# Changes at a modelled VH/VL interface on a RelE/ParE family toxin

## The starting design and how it sits

The target is a type II toxin-antitoxin system toxin of the RelE/ParE family from Planctomycetales. Toxins of this family are typically held in check by a partner antitoxin protein. The binder is an antibody Fv, a VH paired with a VL, and residues are counted sequentially along each chain.

Target sequence: MSRRVSLTDRARRQLDDAAEWWSKNRSAEQAERWADLFTQAILDLGESAQRQPRARESKSLPIELRELLFGLGKKPSHRALFAIRPDQVVVYAIRHVSQSDVGIDDL

Starting design: VH: QVQLVQSGAEVKKPGASVKVSCKASGYTFTDYGIHWVRQAPGQGLEYMGWISLAEGSTNYAQKFQGRVTMTRDTSISTVYMEVRRLRSDDTAVYYCATSLDESAVWGQGTLVTVSS VL: DIVMTQSPSSLSASVGDRVTITCRASQNIWLFLHWYQHEPGKAPKLLIYAAKKLKGGVTSRFSGSGSGTDFTLTISTLQPEDFATYYCLQLLSEVETFGGGTKVDIK

Predicted starting complex, target first:
């Protein structure tokens, strides 16, 4: 039985921003492929969330934050930061892997 | 084996309220939330809202804000959905479901008839 | 709430026909869309998840395409068991929304 997957308003805006970055800096085709596959991976968190690693930020936050790493090539380019609640998965942020650590105010 | 069993059919007058129950068995009750969906005769499926069974928090579709209340009683593994100020166009079969994906378990449905 | 506009609301078709059903979202929902088949008196049956992925056990006559705001369900060769009502569902926002449905009737 899978859990409901929810994105916060901030995470949704960050998804839009990431897709725009791909379109501007690579190609419309790569942006579409990246968005399709990443969105699918996010939806799959309903079943896979507990198998994903803890995010490095988790030690300094009052919640256990986990990360889904994703990229089109050999190395991940983006991370979805989420928490597992008993009956849902909440995605709080979508960030490029090179961005600074999230704090409580970023969630 | 996961099952959702709903309360029986109800007939109500306009202006009254109805409270439909949905009892879960075969899994840990607080591991999932419950969705509510209805279908009026000759109409399409209409999403009503979702309740977290662990936390009790709710999300309601805008159409139902202010008229619908969802609650749960974890001691008896039961969710309740109440519609107030009933109108004839609230006549529908009401369903509870554990999810809306391929692993979904749906209740059998509860016919609520609103007639004068 | 995100509005899903589904068309047509009904259609008449013969066995063997190719059937195309569309949904349009009021805002970008990426691939956060499922397609369902529904017969009166039964629970809805999931056909396509994440806009494009065929659920295991569902016949390959069904396919889904699109992303963002415009989505299509296609039945390549209509069979007698396919006469039913079809719905799209968006699941990006915290309040899910069904399309109005498409009833597929025998011509």
């Amino acid at each position: 039985m899978s859990r409901r997957v929810s994105l916060t308003d901030r995470a949704r805006r960050q998804l839009d921003d990431a897709a725009e970055w791909w379109s501007k800096n690579r190609s419309a085709e790569q942006a579409e492929r990246w968005a399709d596959l990443f969105t699918q991976a996010i939806l799959d968190l309903g079943e896979s969330a507990q198998r994903q690693p803890r995010a490095r930020e988790s030690k300094s936050l009052p919640i256990e934050l986990r990360e889904l790493l994703f990229g089109l090539g050999k190395k991940p380019s983006h991370r979805a930061l989420f928490a597992i609640r008993p009956d849902q998965v909440v995605v709080y942020a979508i960030r490029h892997v090179s961005q600074s650590d999230v704090g409580i105010d970023d969630l | 084996q996961v099952q959702l069993v709903q309360s029986g059919a109800e007939v109500k007058k306009p202006g009254a309220s109805v409270k439909v129950s949905c009892k879960a068995s075969g899994y840990t009750f607080t591991d999932y939330g419950i969705h509510w969906v209805r279908q009026a005769p000759g109409q399409g499926l209409e999403y009503m809202g979702w309740i977290s069974l662990a936390e009790g928090s709710t999300n309601y579709a805008q159409k139902f804000q202010g008229r619908v209340t969802m609650t749960r009683d974890t001691s008896i593994s039961t969710v309740y959905m109440e519609v107030r100020r009933l109108r004839s166009d609230d006549t529908a079969v009401y369903y509870c479901a554990t999810s809306l994906d391929e692993s979904a378990v749906w209740g059998q449905g509860t016919l609520v008839t609103v007639s004068s | 709430d995100i509005v899903m506009t589904q068309s047509p609301s009904s259609l008449s078709a013969s066995v063997g026909d190719r059937v195309t059903i569309t949904c349009r979202a009021s805002q970008n929902i990426w691939l956060f869309l499922h397609w369902y088949q529904h017969e009166p008196g039964k629970a809805p049956k999931l056909l396509i998840y994440a806009a494009k992925k065929l659920k295991g056990g569902v016949t390959s006559r069904f396919s889904g395409s699109g992303s963002g705001t415009d989505f299509t369900l296609t039945i390549s060769t209509l069979q007698p068991e396919d006469f039913a009502t079809y719905y799209c569902l968006q699941l990006l926002s915290e309040v899910e929304t069904f399309g109005g449905g498409t009833k597929v009737d025998i011509k």

The structures and the effects described here are all computed; they are plausible predictions that no experiment has checked.

In the starting model, VH covers the target's N-terminal residues Met1 to Arg4 and the stretch from Arg85 to Gln88. Its Trp50 packs on Arg4, Asp87 and Gln88, while Glu55 forms a salt bridge with Arg85. VL lies over the target's helices. Its Trp30 packs on Leu15, Asp16, Ala19 and Ala35, Phe32 fills a mostly nonpolar site formed by Leu7, Thr39, Ile42 and Leu43, and Lys52 pairs with Asp36. Each mutant below is compared with the working design, which changes only when a mutant improves on it.

## VH Tyr32His

Tyr32His, in CDR-H1, leaves predicted binding unchanged, and the working design stays as it is. Tyr32 packs on target Met1 and hydrogen-bonds to its backbone. His32 keeps the packing but loses the hydrogen bond. The retained contact between an aromatic ring and Met1 may be enough to hold the balance.

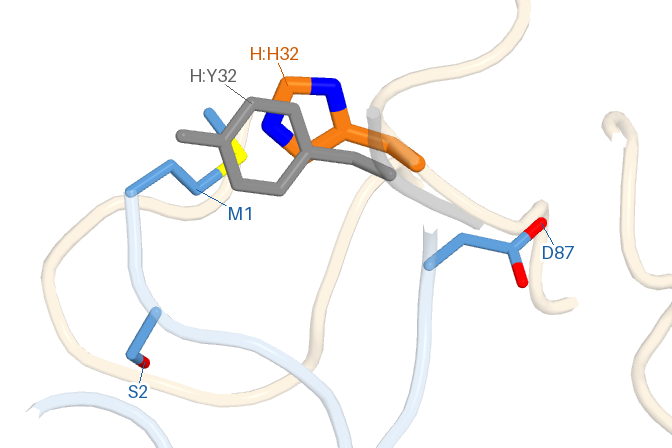
Close-up of VH Tyr32His with target residues Met1, Ser2 and Asp87; the old side chain is gray, the new one orange and the target blue. Here and below, any dashes link polar atoms that lie close in one sampled model; some don't hold up in repeat predictions, and the text doesn't count them.

## VH Leu100Thr

Leu100Thr, in CDR-H3, is predicted to impair binding and is not kept. Neither side chain has a steady target contact. The losses lie elsewhere: VH Trp50 no longer packs on Asp87, the backbone of VH Ala54 loses its hydrogen bond to Asp87, and VL Leu31 leaves Thr39. Replacing a nonpolar side chain with a smaller, polar one may disturb the binder itself, but the contacts do not establish this.

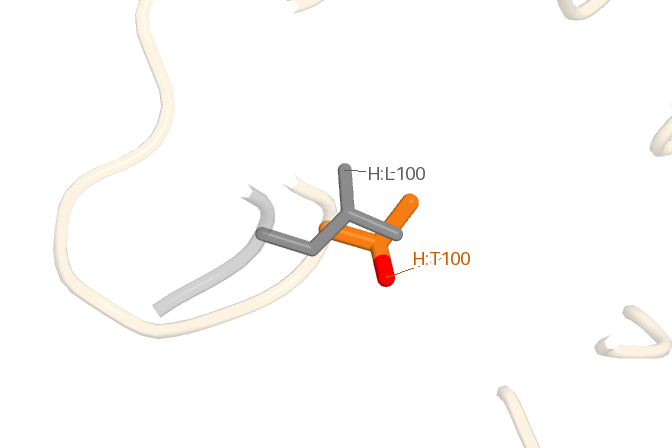
Close-up of VH Leu100Thr, with no target residue close enough to be drawn.

## VH Thr30Asn

The Thr30Asn mutant, altered in CDR-H1, underperforms the working design in silico, so Thr30 remains. Both threonine and asparagine sit at the edge of the interface, making only slight contact with target Pro86 and Asp87. Nothing in these contacts explains the reduction.

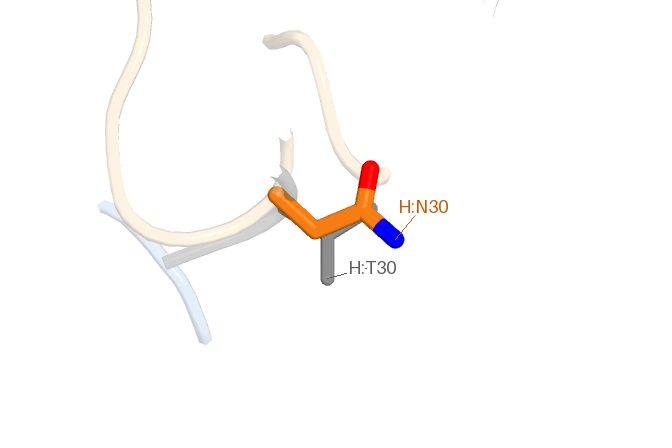
Close-up of VH Thr30Asn, with no target residue close enough to be drawn.

## VH Gly33Pro with VH Leu53Phe

Gly33Pro in CDR-H1 and Leu53Phe in CDR-H2, made together, give no predicted change in binding, and neither is carried forward. Pro33 packs on target Asp87, which Gly33 only grazes. Residue 53 keeps its backbone hydrogen bond to Asp87. Nearby, however, Trp50 and Ala54 of VH lose contacts with Asp87, and VL Leu31 exchanges Thr39 for Gln40. Gains and losses may cancel, though the pair does not show what either change does alone.

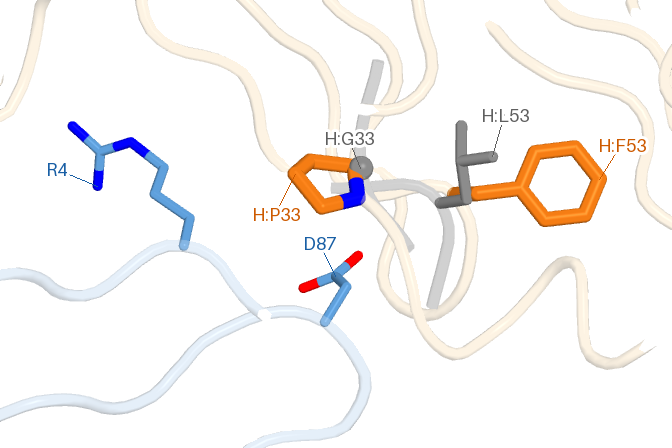
Close-up of VH Gly33Pro and Leu53Phe with target residues Arg4 and Asp87.

## VL Phe32Tyr

Phe32Tyr, in CDR-L1, is computed to be strongly unfavorable, and Phe32 stays. The phenylalanine packs on target Leu7, Thr39, Ile42 and Leu43. The model cannot place the tyrosine reliably, so its new contacts remain unknown. A likely reason for the loss is that tyrosine brings a polar hydroxyl to a largely nonpolar site.

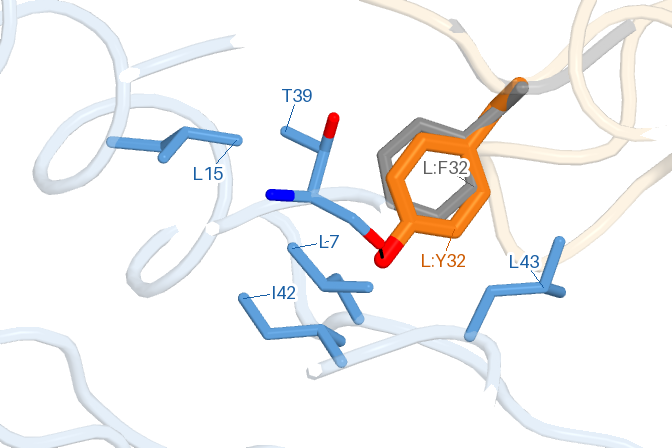
Close-up of VL Phe32Tyr with target residues Leu7, Leu15, Thr39, Ile42 and Leu43.

## VL Phe32Tyr with VL Ala50Gln

Phe32Tyr in CDR-L1 combined with Ala50Gln in CDR-L2 is predicted to diminish binding greatly, and the working design is again retained. Ala50 lies lightly against target Leu43. In the mutant, neither new side chain has a dependable position. Since Phe32Tyr alone is also strongly unfavorable, it probably accounts for much of the loss; the separate effect of Ala50Gln is unknown.

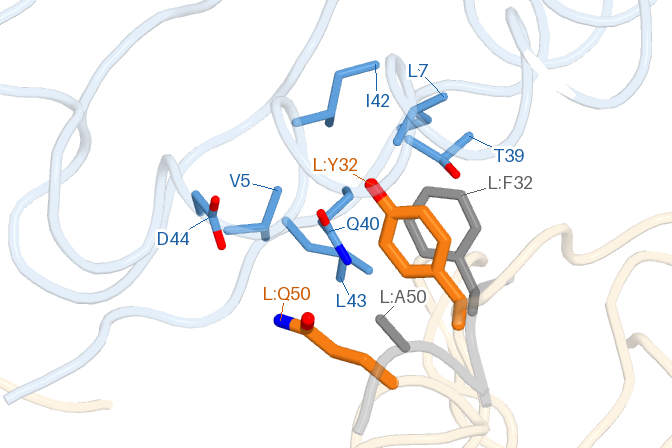
Close-up of VL Phe32Tyr and Ala50Gln with target residues Val5, Leu7, Thr39, Gln40, Ile42, Leu43 and Asp44.

## VL Ser93Gly

With Ser93Gly, in CDR-L3, predicted binding is improved, and Gly93 enters the working design. Ser93 makes only marginal contact with target Arg4 and Arg12, and Gly93 touches Arg12 just as lightly. The visible gains are at other residues: VH Tyr27 now packs on Met1, and VL Tyr49 packs on Leu43 and hydrogen-bonds to its backbone. Removing a small polar side chain may let the surfaces settle together better, but that is only an inference.

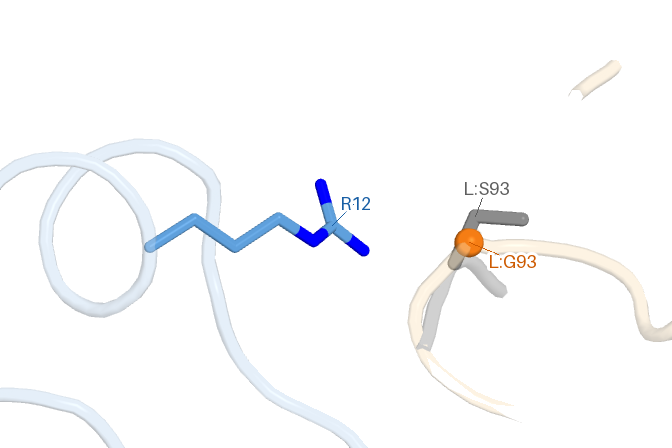
Close-up of VL Ser93Gly with target residue Arg12.

## VL Phe32Trp

Phe32Trp, in CDR-L1, is predicted to impair binding, so Phe32 is kept. Trp32 still packs on target Leu7, Ile42 and Leu43 and adds Val5, but it gives up Thr39. VL Tyr49 also loses its contacts with Leu43 and its hydrogen bond to the backbone of Asp44. The larger ring is probably too bulky for this site without displacing its neighbors.

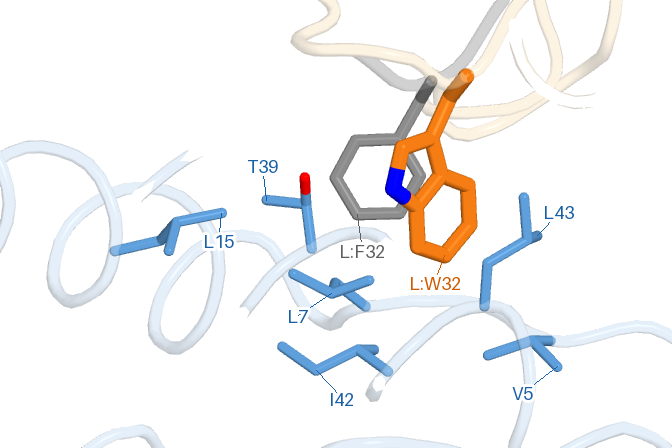
Close-up of VL Phe32Trp with target residues Val5, Leu7, Leu15, Thr39, Ile42 and Leu43.

## VH Ser99Ala with VL Phe32Val

Ser99Ala in CDR-H3 and Phe32Val in CDR-L1 together are computed to be unfavorable, and both are dropped. Of the four target residues under Phe32, Val32 holds only Leu43. VL Tyr49 loses its Leu43 contacts as well, while VL Trp30 gains Thr39 and VL Leu31 loses it. In VH, the light touch of Ser99 on Ser2 disappears. Valine may be too small to fill the site, although the pair does not isolate its effect.

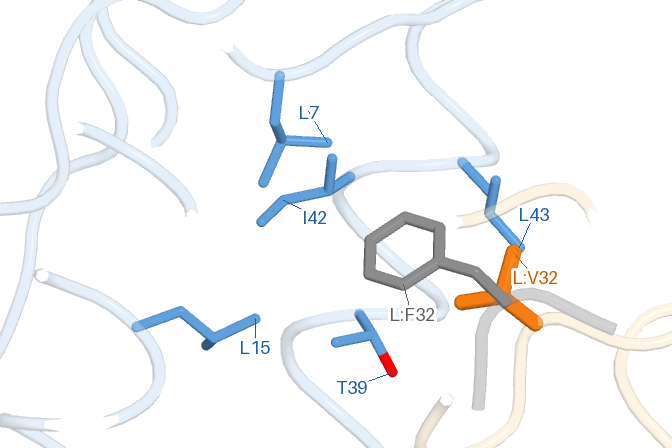
Close-up of VL Phe32Val with target residues Leu7, Leu15, Thr39, Ile42 and Leu43.

## VL Glu96Leu

Glu96Leu, in CDR-L3, reduces predicted binding, and Glu96 remains. The glutamate forms a salt bridge with target Arg4; the leucine merely brushes it. Loss of this charge pairing is a plausible cause. VH Tyr27 and Tyr32 also lose packing on Met1 and Ser2, respectively, and VL Leu31 loses Thr39.

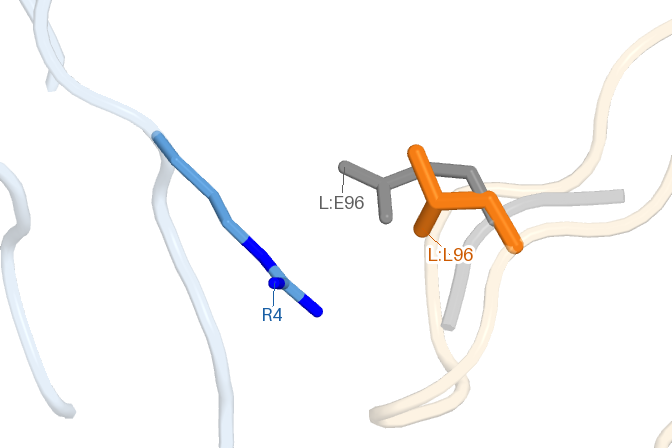
Close-up of VL Glu96Leu with target residue Arg4.

## VL Trp30Tyr

The Trp30Tyr mutant, changed in CDR-L1, outperforms the working design in silico, and Tyr30 is carried forward alongside Gly93. Tyrosine keeps the packing on target Leu15, Asp16, Ala19 and Ala35 and the hydrogen bond to Asp16. It adds packing on Thr39 and a hydrogen bond to the backbone of Asp16. A smaller aromatic ring with a polar hydroxyl appears to suit this mixed surface. The gain comes despite lost contacts from VH Tyr27, VH Tyr32 and VL Tyr49.

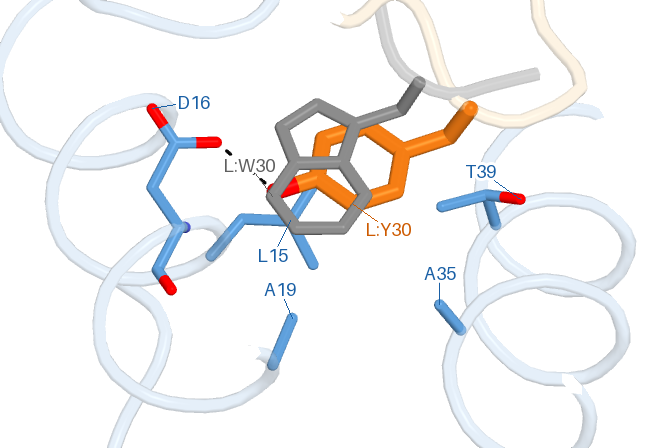
Close-up of VL Trp30Tyr with target residues Leu15, Asp16, Ala19, Ala35 and Thr39.

## VH Asp101Ser

For Asp101Ser, in CDR-H3, predicted binding is unchanged, and Asp101 stays. The aspartate hydrogen-bonds to target Ser2, whereas the serine scarcely reaches it. This hydrogen bond therefore seems to contribute little overall.

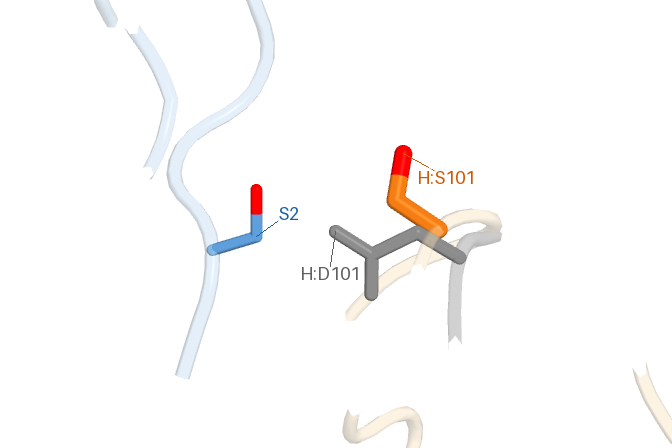
Close-up of VH Asp101Ser with target residue Ser2.

## VL Tyr49Arg with VL Leu92Arg

Tyr49Arg in the VL framework and Leu92Arg in CDR-L3, made together, are predicted to boost binding; both join Gly93 and Tyr30 in the working design. At position 49, a hydrogen bond to target Asp44 becomes a salt bridge. At 92, leucine's packing on Leu7 and Arg12 gives way to a salt bridge with Asp16 and hydrogen bonds with Arg12, made by both the backbone and the side chain. Opposite charges plausibly explain the gain, but the two arginines are not tested separately.

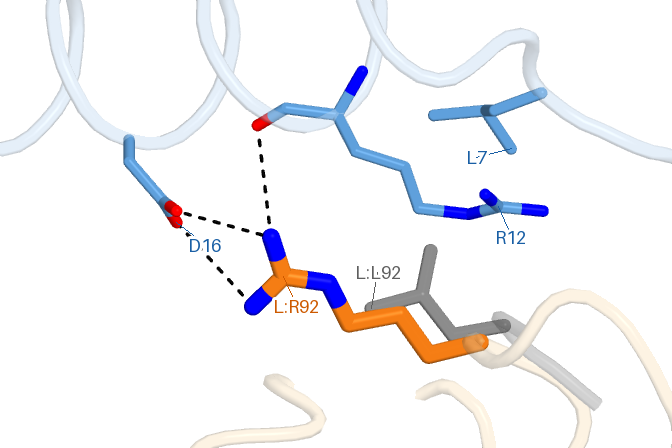
Close-up of VL Leu92Arg with target residues Leu7, Arg12 and Asp16.

## VH Tyr27Phe

Tyr27Phe, in CDR-H1, is computed to be unfavorable, and Tyr27 is retained. Both rings pack on target Met1, so the direct contact does not explain the result. Nearby, VH Tyr32 loses its hydrogen bond to Met1's backbone and its packing on Ser2, and VH Ser99 loses a hydrogen bond to Ser2's backbone. Loss of the tyrosine's polar hydroxyl may unsettle this region.

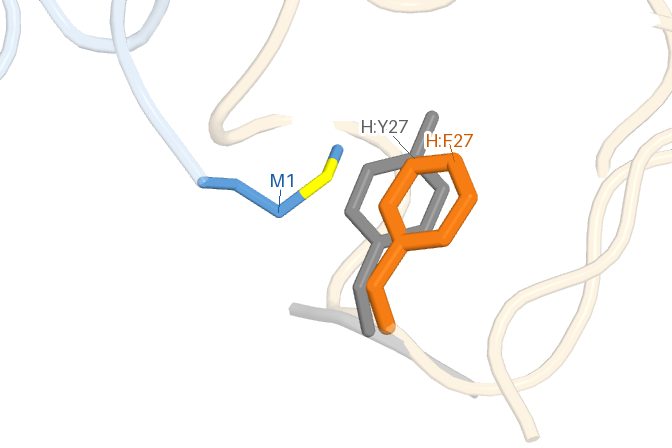
Close-up of VH Tyr27Phe with target residue Met1.

## VL Val95Leu

Val95Leu, in CDR-L3, has no predicted effect on binding, and Val95 stays in place. Both nonpolar side chains only skim target Arg4. VH Asn59 gains a hydrogen bond to Arg4 and VL Glu94 moves away from the like-charged Asp9, but VH Ser103 loses its packing on Met1. These small shifts may offset one another.

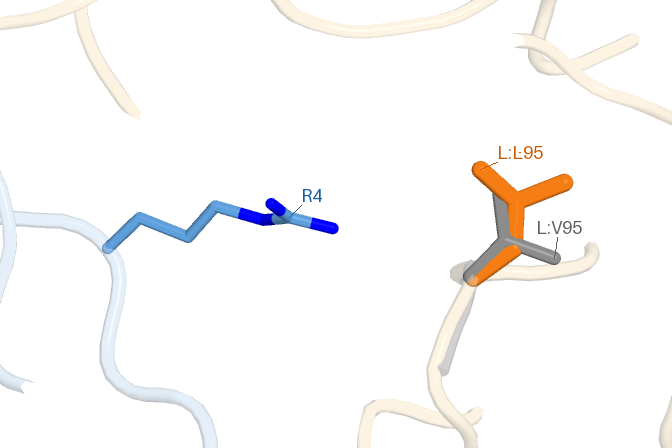
Close-up of VL Val95Leu with target residue Arg4.

## VL Leu91Asp

Leu91Asp, in CDR-L3, is predicted to diminish binding greatly and is rejected. Leu91 has no steady target contact, and Asp91 comes only marginally near Leu43. A charged group beside a nonpolar residue is a poor match, which may contribute. VH Val2, Tyr27 and Tyr32 all lose contacts with Met1, yet other hydrogen bonds and packing appear, so the contacts explain the large loss only in part.

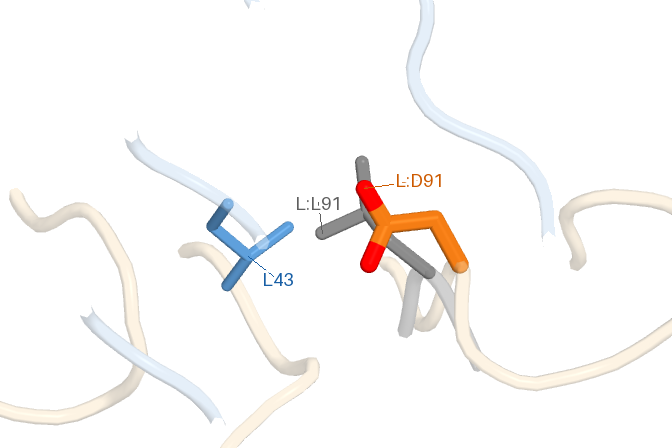
Close-up of VL Leu91Asp with target residue Leu43.

## VH Leu53Thr

Leu53Thr, in CDR-H2, leaves predicted binding unchanged, and Leu53 is kept. The hydrogen bond to target Asp87 comes from the backbone of residue 53 and survives the change, which may be why the side chain matters little. Ala54 gains packing on Asp87 without a net benefit.

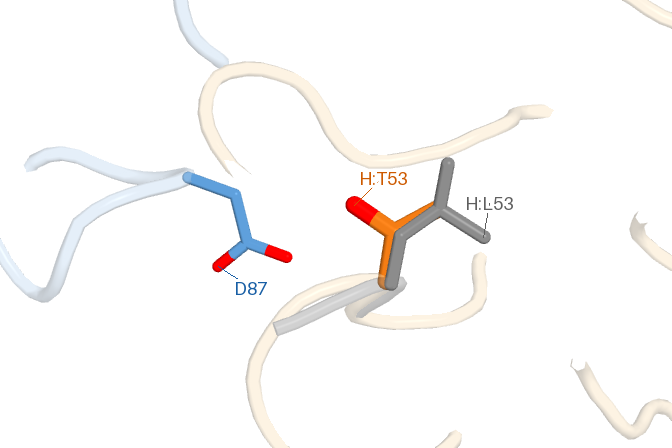
Close-up of VH Leu53Thr with target residue Asp87.

## VH Ala54His

Ala54His, in CDR-H2, is also neutral by prediction, and the working design keeps Ala54. Histidine preserves the packing on target Pro86 and the backbone hydrogen bond to Asp87. Its larger, more polar side chain adds no recognized contact.

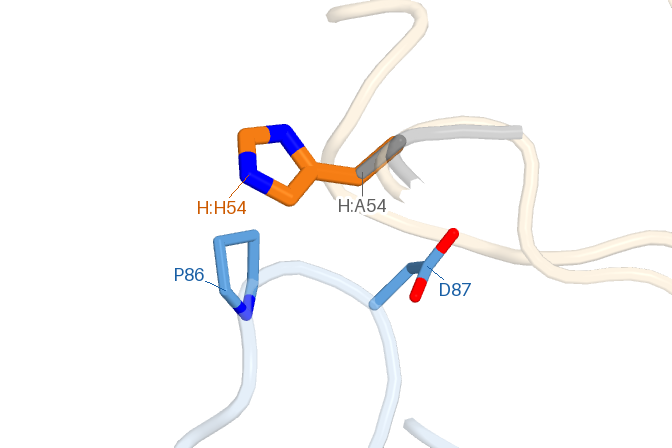
Close-up of VH Ala54His with target residues Pro86 and Asp87.

## The resulting design

The best design overall is the working design carrying Ser93Gly, Trp30Tyr, Tyr49Arg and Leu92Arg, all in VL. Its predicted binding is greatly improved over the starting design, and its interface is modelled with confidence.

Final design: VH: QVQLVQSGAEVKKPGASVKVSCKASGYTFTDYGIHWVRQAPGQGLEYMGWISLAEGSTNYAQKFQGRVTMTRDTSISTVYMEVRRLRSDDTAVYYCATSLDESAVWGQGTLVTVSS VL: DIVMTQSPSSLSASVGDRVTITCRASQNIYLFLHWYQHEPGKAPKLLIRAAKKLKGGVTSRFSGSGSGTDFTLTISTLQPEDFATYYCLQLRGEVETFGGGTKVDIK

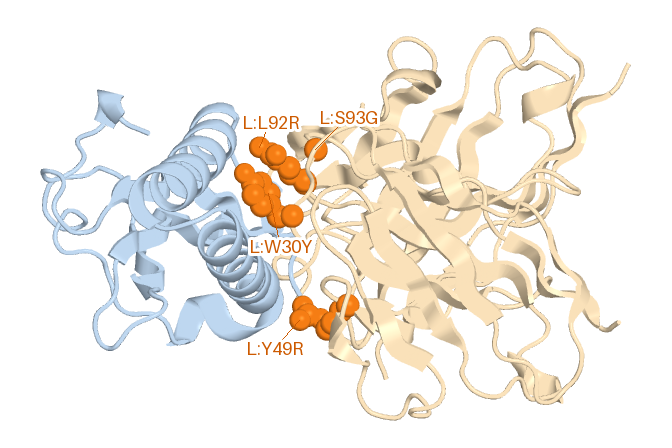
The whole final complex, with the target pale blue, the binder pale orange and the side chains that differ from the start shown as orange spheres.

## What this target wants from a binder

The predictions favor a VL that matches the mixed character of the target's helices. At VL 32, they favor phenylalanine against Leu7, Thr39, Ile42 and Leu43. Tyrosine and tryptophan both do worse there, as does valine when paired with VH Ser99Ala. At VL 30, tyrosine is favored over tryptophan, combining packing with hydrogen bonding at Asp16.

Charge should complement the target. Glutamate at VL 96 suits Arg4, and arginines at VL 49 and 92 suit Asp44 and Asp16, though their benefit is known only for the pair. The modelled salt bridges from VL Lys52 to Asp36 and from VH Glu55 to Arg85 follow the same logic, but neither position is varied. VH Glu102 lies near the like-charged Glu47, a possible weakness that is also untested.

On the VH side, the predictions favor keeping Tyr27 near Met1, while Tyr32 tolerates histidine. Positions 53 and 54 accept the substitutions tried, perhaps because their backbones supply the hydrogen bonds to Asp87; phenylalanine at 53 is seen only alongside Gly33Pro.

The predictions advise against aspartate at VL 91, and against assuming that a residue without steady target contact is free to change: VH Leu100Thr is unfavorable too. Glycine at VL 93 makes the complementary point, since a modest change at the interface's edge can be favorable even when its own contacts do not show why.